# Design review: a minibinder against a Bacillales DUF309 protein

The starting design was a 65-residue minibinder with three helices, modelled against a DUF309 domain-containing protein from Bacillales.

Starting design: STPELIDEYEEEILLLFPDPPDYEDFLRIAEAAPGMTEEEVRARLEELLARLEEAAEERRARRAQ

Target sequence: MRRKPNADNGSEEWGMLRKEPNFIAFLYFFNEERDYFECHEVMEELWLEHGRHPLLQGLLQVAVGLYHCRNGNGRGARKLLRQAADKLERYPADALGLELDTLLGEVRTYLAGLAAAGDDADAFGFYDLTIRMHDGVLEEQVRAYAARRRENGAADAAP

A model of the two together, with the target as the first chain:
Amino acid sequence: MRRKPNADNGSEEWGMLRKEPNFIAFLYFFNEERDYFECHEVMEELWLEHGRHPLLQGLLQVAVGLYHCRNGNGRGARKLLRQAADKLERYPADALGLELDTLLGEVRTYLAGLAAAGDDADAFGFYDLTIRMHDGVLEEQVRAYAARRRENGAADAAP
Amino acid sequence: STPELIDEYEEEILLLFPDPPDYEDFLRIAEAAPGMTEEEVRARLEELLARLEEAAEERRARRAQ
């Protein structure tokens, strides 16, 4: 109990990061669209803006790892997911308003499954992960983003 | 060291979102590495990375427009 991290989720920079449009978009594409390519695009921009911060890189590597697994590169997926786990374990369980320890545990389970399948993505049986949020404001922002996308996306098809 | 060098480049290459054929190019370099000096391995990895970074930069430029 002596490790009480008052700066984990309470840092002013991390509080502002939770409001970033690209962070909200990343969670939307990851959780709802399962569009890991777009996850890469929005998170890469955010990551570069924040000096290649290792926590953001870890989240980026989860998405890219799932992308590679889905596209048949189980070995690359396992490497990225292992690197993600190494970064994520350094941060508080509630960093960025996320259930980060839950995600870390799920990533580790994924790693074990890939290893057991000999990195054969077809034998492994790909499945999506979901990044859980304990911050209700963040959840609402992701839902609002999803609603805006549906309104704009519904107008994209021209007869 | 050469193993650490290869590991660092792999992380960056995979983050550029390379398709499986590009990853095979990386694997060929990594497999040949024991027969090369670290300087030679670095040169090959830099050449691959430069190609992939150019493609990624073009992708980002289109997105920013």
């Amino acid at each position: 109990m002596r490790r009480k991290p008052n700066a984990d989720n309470g840092s002013e920079e991390w509080g502002m990061l939770r409001k970033e449009p690209n962070f909200i978009a990343f969670l939307y594409f990851f959780n709802e669209e399962r569009d890991y390519f777009e996850c890469h695009e929005v998170m890469e921009e955010l990551w570069l803006e924040h000096g290649r911060h290792p926590l953001l890189q870890g989240l980026l590597q989860v998405a890219v790892g799932l992308y590679h697994c889905r596209n048949g590169n189980g070995r690359g997926a396992r490497k990225l997911l292992r690197q993600a786990a190494d970064k994520l374990e350094r941060y508080p369980a509630d960093a960025l308003g996320l259930e980060l320890d839950t995600l870390l545990g799920e990533v580790r389970t994924y790693l074990a499954g890939l290893a057991a399948a000999g990195d054969d993505a077809d034998a492994f049986g790909f499945y999506d992960l979901t990044i859980r949020m304990h911050d209700g404001v963040l959840e609402e922002q992701v839902r609002a983003y999803a609603a805006r996308r549906r309104e704009n996306g519904a107008a994209d098809a021209a007869p | 060291s050469t193993p650490e060098l290869i590991d660092e480049y792999e992380e960056e290459i995979l983050l550029l979102f390379p398709d499986p054929p590009d990853y095979e190019d990386f694997l060929r370099i990594a497999e040949a590495a024991p027969g090369m000096t670290e300087e030679e391995v670095r040169a090959r990895l830099e050449e691959l990375l430069a190609r992939l970074e150019e493609a990624a930069e073009e992708r980002r430029a289109r997105r920013a427009q």

Helix 1 and the following loop supplied the hydrophobic center of the interface. Binder Leu14 lay against target His68 and Leu80, binder Leu15 against target Gln57 and Leu60, and binder Phe17 among target Phe37, His40, Val64 and Tyr67. Around this center, binder Asp7 and Glu10 paired with target Lys79, binder Tyr23 hydrogen-bonded to target Arg75, and arginines on helix 3 met target Glu38 and Glu44.

All structures and binding outcomes here were computed, not measured.

## 1. E11Y

E11Y was predicted to strengthen binding and was carried forward. On helix 1, glutamate had hydrogen-bonded to target Gln57 and Gln61 and paired with Lys87. Tyrosine kept only the packing against target Gln83, suggesting that those polar bonds had not repaid the cost of partly burying a charge.

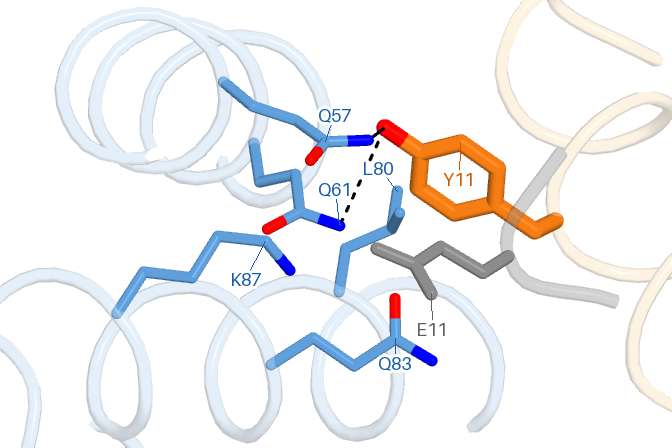
E11Y near target Gln57, Gln61, Gln83 and Lys87, with the old side chain gray, the new one orange and target residues blue. In every panel, a dashed line is a polar contact in that particular model; some don't hold up in repeat predictions, and the text doesn't count them.

## 2. R59Y

Predicted affinity increased again with R59Y, which was also kept. Both side chains at this helix 3 position rested on target Phe37, but an aromatic ring plausibly suited that nonpolar partner better than a flexible, charged chain. Binder Arg60 also gained contact with target Glu41.

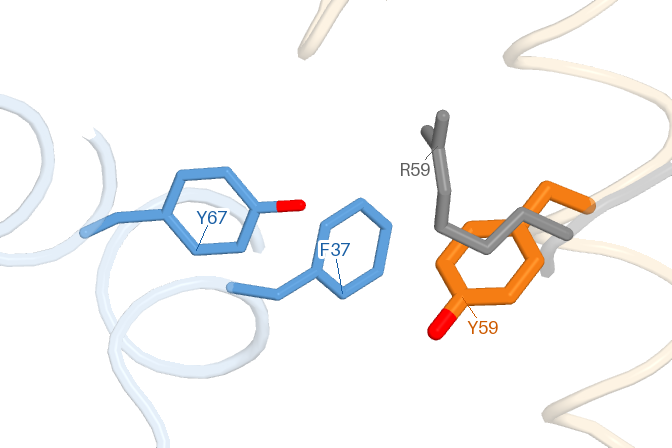
R59Y beside target Phe37 and Tyr67.

## 3. Y23N

Y23N was predicted to weaken binding greatly. From helix 2, tyrosine had lain against target Asn73 and hydrogen-bonded to Arg75. Asparagine only grazed target His68 and Asn73, and the binder shifted. It was probably too short to span the gap.

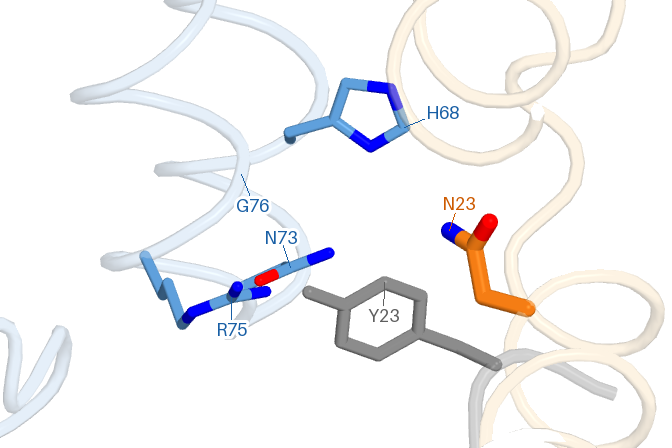
Y23N with target His68, Asn73, Arg75 and Gly76.

## 4. Y9W/Y11S/Y23T

Y9W/Y11S/Y23T was computed to be strongly unfavorable. Binder Trp9 made no lasting contact, Ser11 hydrogen-bonded to target Gln83, and Thr23 lost tyrosine's hold on target Asn73 and Arg75 as the binder moved. The previous variant made position 23 the likeliest cause, though it was not isolated here.

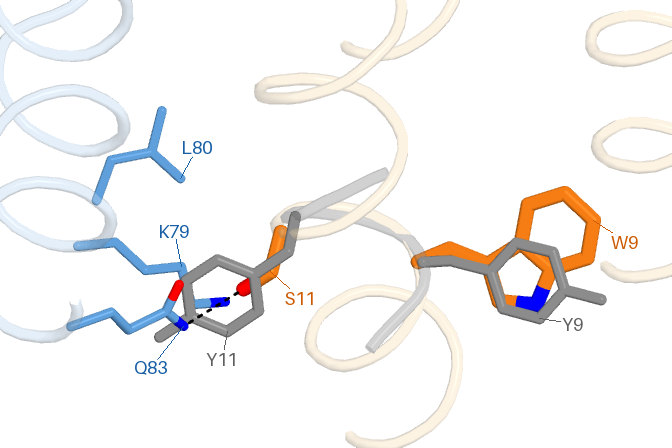
Y11S and Y9W with target Lys79, Leu80 and Gln83.

## 5. Y11D

Y11D left predicted affinity about level, so Tyr11 stayed. Aspartate replaced packing against target Lys79 and Gln83 with a salt bridge to the former and a hydrogen bond to the latter, apparently an even trade.

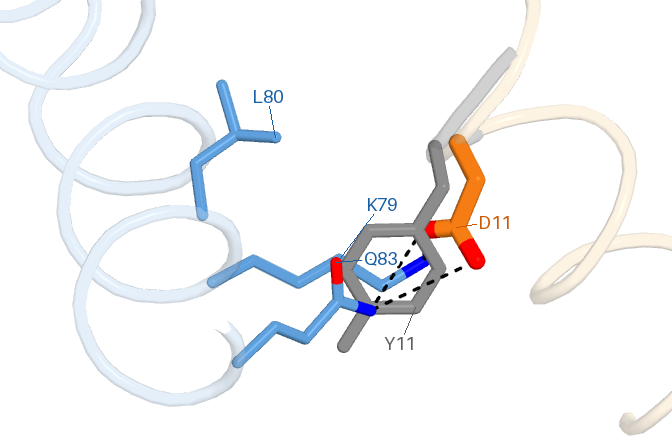
Y11D beside target Lys79, Leu80 and Gln83.

## 6. P21D

P21D was computed to be roughly neutral and was not adopted. Neither residue at this helix 2 position steadily touched the target. The binder nevertheless shifted, its Phe17 losing packing while its Leu15 gained target His40, Leu60 and Gln61, so a shift alone was not necessarily costly.

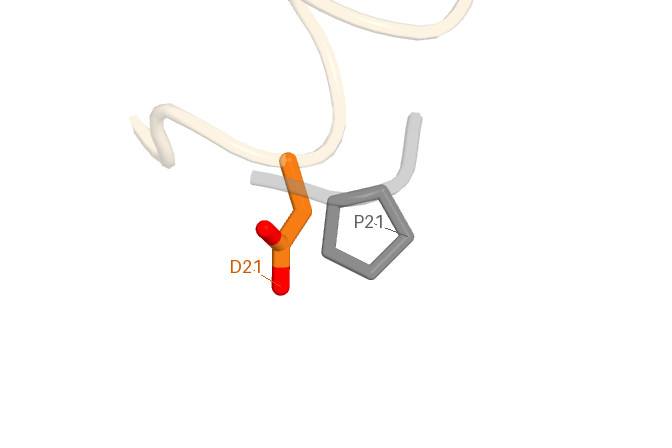
P21D, with the old binder laid onto the new pose and no target residue close enough to draw.

## 7. D7I/Y23F/Y59H

D7I/Y23F/Y59H was predicted to bind far more weakly, and the binder could not be placed reliably. The mutations removed the charge facing target Lys79, deleted the hydroxyl near target Arg75 and changed the ring against target Phe37. Their effects could not be separated.

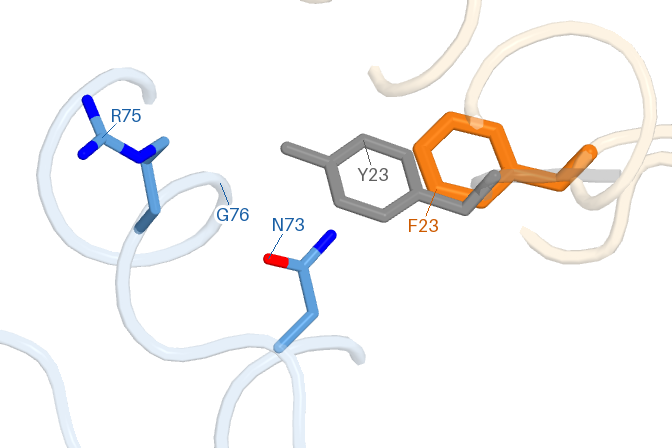
Y23F with target Asn73, Arg75 and Gly76.

## 8. Y11E

The reversion Y11E decreased predicted affinity. Glutamate still touched target Gln83 but lost tyrosine's packing against Lys79. Since aspartate had been tolerated, side-chain length or geometry seemed more important than negative charge alone.

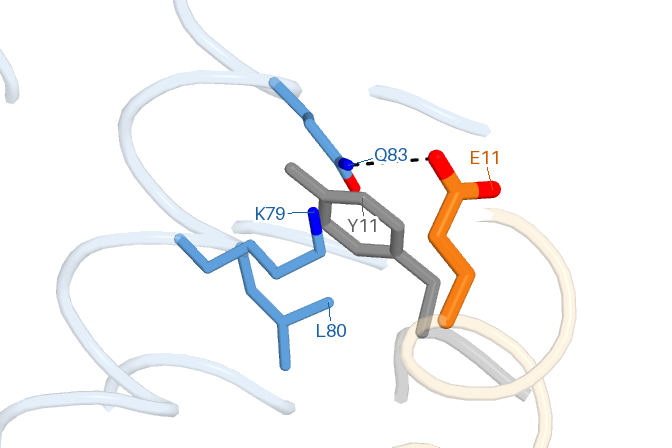
Y11E near target Lys79, Leu80 and Gln83.

## 9. Y11E/D25A/E58R

Predicted affinity decreased sharply with Y11E/D25A/E58R. Binder Glu11 again lost contact with target Lys79, and the pose changed. Binder positions 25 and 58, on helices 2 and 3, had no steady target partners, leaving the extra loss without a clear explanation.

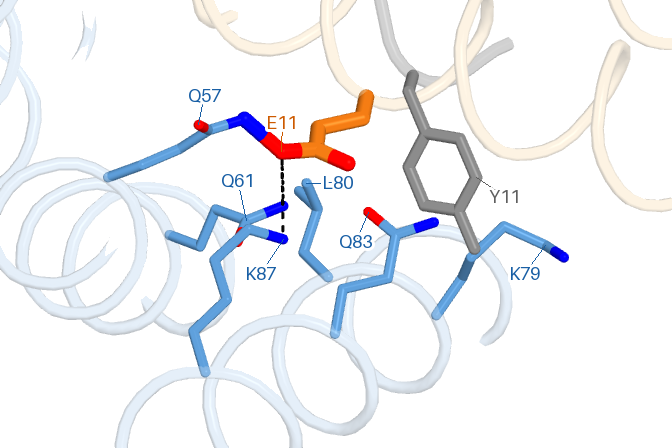
Y11E among target Gln57, Gln61, Lys79, Gln83 and Lys87.

## 10. Y23T/L49W/R51E

Y23T/L49W/R51E was computed to be highly unfavorable, with no dependable bound arrangement. Binder Leu49 and Arg51 on helix 3 had been outside the interface. Losing the tyrosine that reached target Asn73 and Arg75 was a plausible cause, although the other mutations may have disturbed the fold.

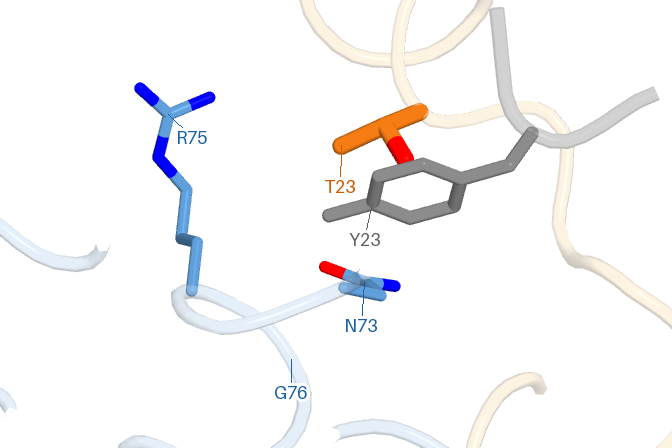
Y23T beside target Asn73, Arg75 and Gly76.

## 11. E10A

E10A was predicted to weaken binding severely and left the binder's placement uncertain. The helix 1 glutamate had formed salt bridges with target Arg75 and Lys79. Alanine offered neither charge nor reach, suggesting that this pairing anchored the helix.

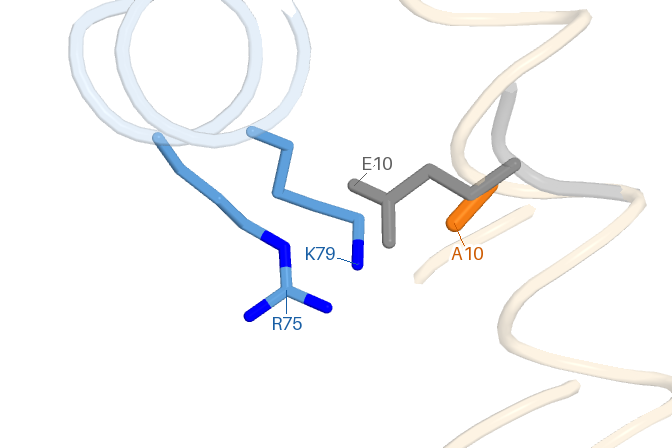
E10A laid onto the earlier design's pose, with target Arg75 and Lys79.

## 12. Y11S/E24Q/L49F

Y11S/E24Q/L49F was predicted to bind more tightly and became the best design so far. Binder Ser11 hydrogen-bonded to target Gln83, while binder Gln24 and Phe49 made no steady target contact. The pose shifted, with binder Phe17 giving up packing and Leu15 gaining target His40, Gln57 and Leu60. No single mutation could be credited.

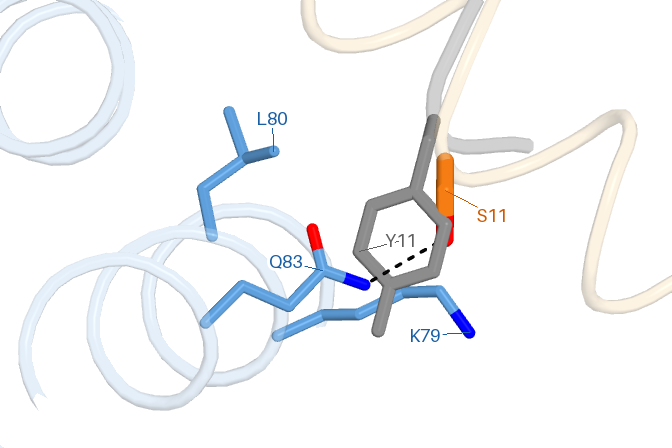
Y11S with target Lys79, Leu80 and Gln83.

## 13. P3A/A56V/E57A

P3A/A56V/E57A was computed to be unfavorable. All these positions, on helices 1 and 3, lay outside the interface. Packing was lost between binder Glu10 and target Lys79 and between binder Leu15 and target Gln57, hinting at an indirect effect.

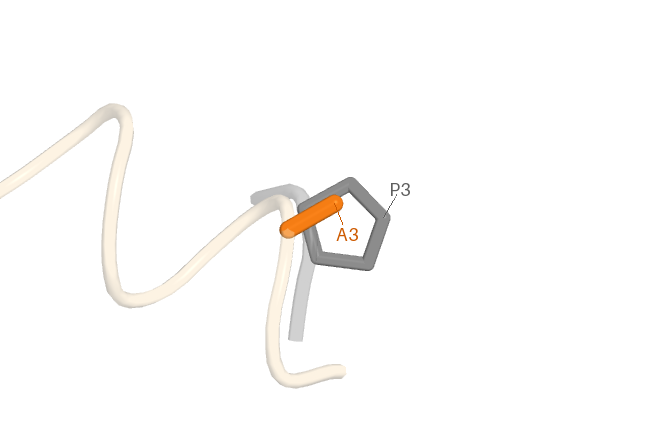
P3A, with no target residue near enough to draw.

## 14. D19N/D22A/A56V

Predicted affinity was essentially unchanged by D19N/D22A/A56V, which was not kept. Binder loop residue 19 only brushed the target before and after, and positions 22 and 56 stayed clear. New salt bridges from binder Arg60 and Arg63 to target Glu41 may have offset lost packing at target Gln57 and Asn71.

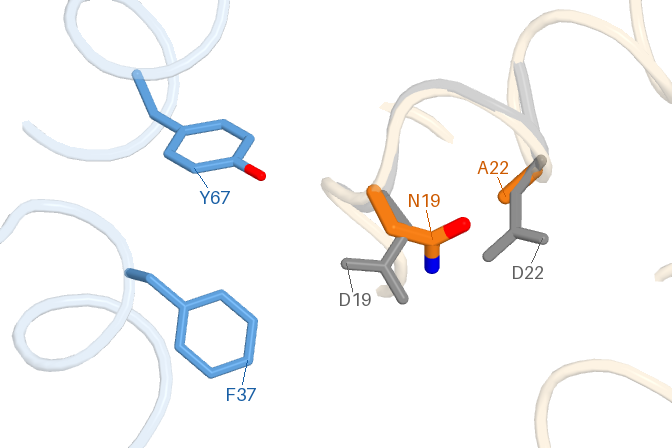
D19N and D22A with target Phe37 and Tyr67.

## 15. R28P

R28P was predicted to bind much more weakly. Neither residue had a steady target partner, but proline lacks the backbone amide hydrogen a helix needs and probably distorted helix 2. Binder Leu15, Leu16 and Pro20 lost packing against target Gln57, Trp47 and Asn71, respectively.

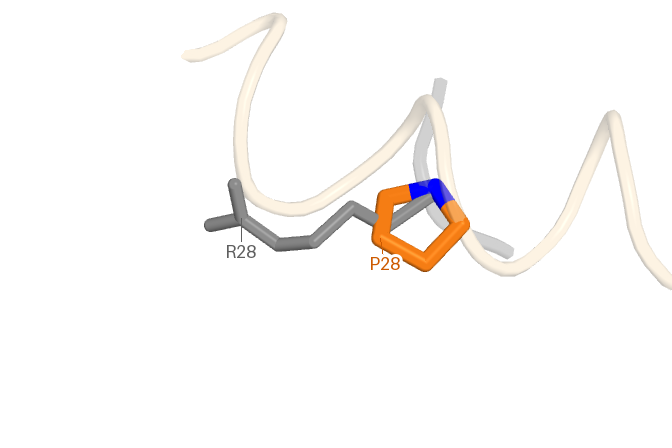
R28P, with the old binder laid onto the new pose and no target residue within drawing range.

## 16. L16A/D19S/Y23T

L16A/D19S/Y23T brought a large decrease in predicted affinity. At the end of helix 1, Ala16 gained a backbone hydrogen bond to target His40 but lost leucine's packing against Trp47. Binder Ser19 remained peripheral, and Thr23 lost steady contact altogether. Shrinking either large side chain could have contributed.

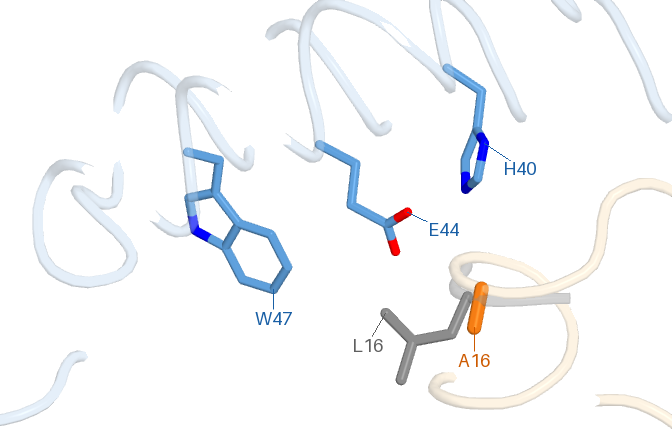
L16A near target His40, Glu44 and Trp47.

## 17. A56V

A56V alone was computed to be strongly unfavorable. This helix 3 position stayed off the interface, though binder Pro20 lost contact with target Asn71. Valine suits helices less well than alanine, but neither that nor the contacts explained why variant 14 had tolerated it.

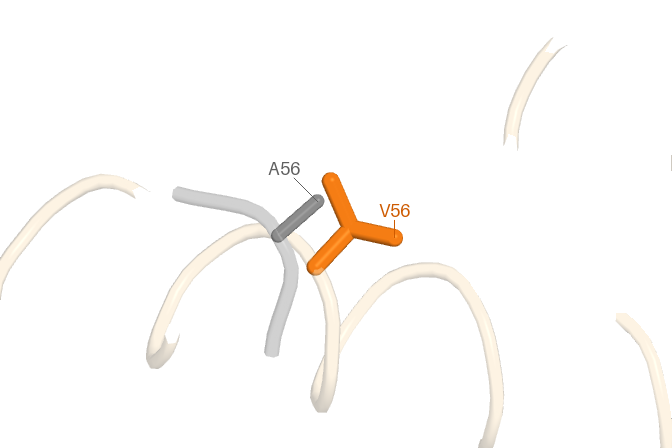
A56V, with no target residue close enough to show.

## 18. E10D

E10D was predicted to weaken binding. Aspartate retained the salt bridges to target Arg75 and Lys79, while binder Leu15 lost contact with target Gln57. The shorter side chain may have preserved the charge pairing at the expense of helix 1's fit.

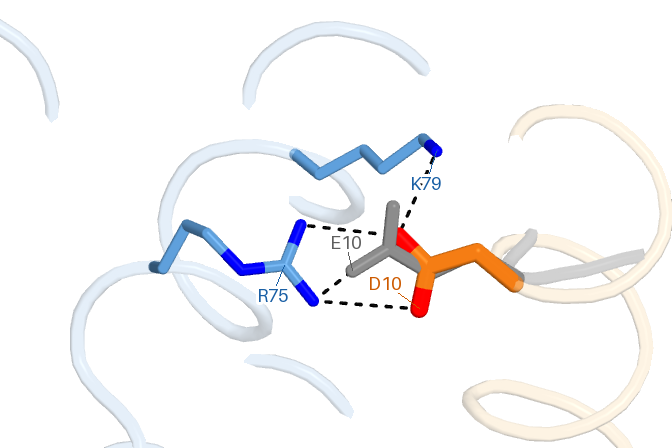
E10D beside target Arg75 and Lys79.

## 19. S11E

Predicted affinity decreased with S11E. Both residues hydrogen-bonded to target Gln83, so the contacts did not explain the difference, but it agreed with the earlier results for glutamate here.

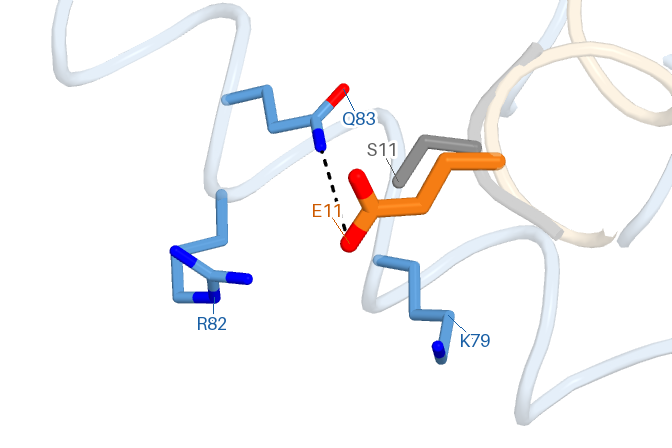
S11E with target Lys79, Arg82 and Gln83.

## The final design

Variant 12 was the best overall. It differed from the start by E11S/E24Q/L49F/R59Y and was predicted to bind far more tightly.

Final sequence: STPELIDEYESEILLLFPDPPDYQDFLRIAEAAPGMTEEEVRARLEELFARLEEAAEEYRARRAQ

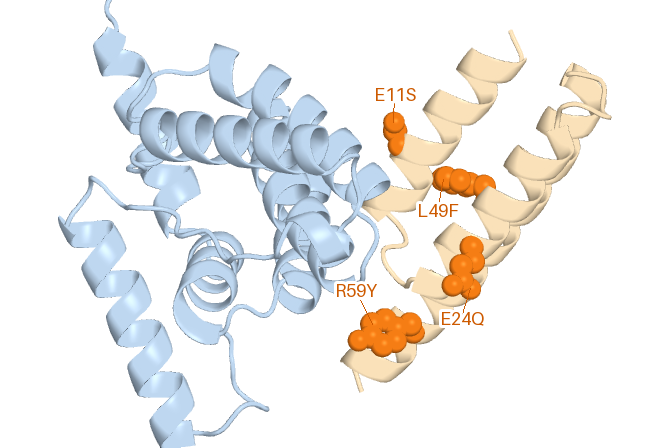
The final complex, with the target pale blue, the binder pale orange and side chains that differ from the start as orange spheres.

## What the predictions favored

The clearest preferences lay around target Arg75 and Lys79. Binder position 10 favored glutamate, apparently for both charge and reach. Position 23 favored tyrosine, spanning target Asn73 and Arg75, and every variant that replaced it was predicted to bind far more weakly. At binder position 59, tyrosine was preferred to arginine against target Phe37. Position 11, facing target Gln83, accommodated tyrosine, aspartate or, alongside other mutations, serine.

Binder Leu14, Leu15, Leu16 and Pro18 carried the final nonpolar contacts across target Leu80, Leu60, Val64, Trp47 and Phe37. They were flanked by salt bridges from binder Asp7 to target Lys79 and from binder Arg63 to target Glu38. None of these binder positions was tested alone.

The predictions favored keeping that arrangement while avoiding glutamate at binder position 11, shorter side chains at 10 or 23, proline at 28 and, in most settings tried, valine at 56.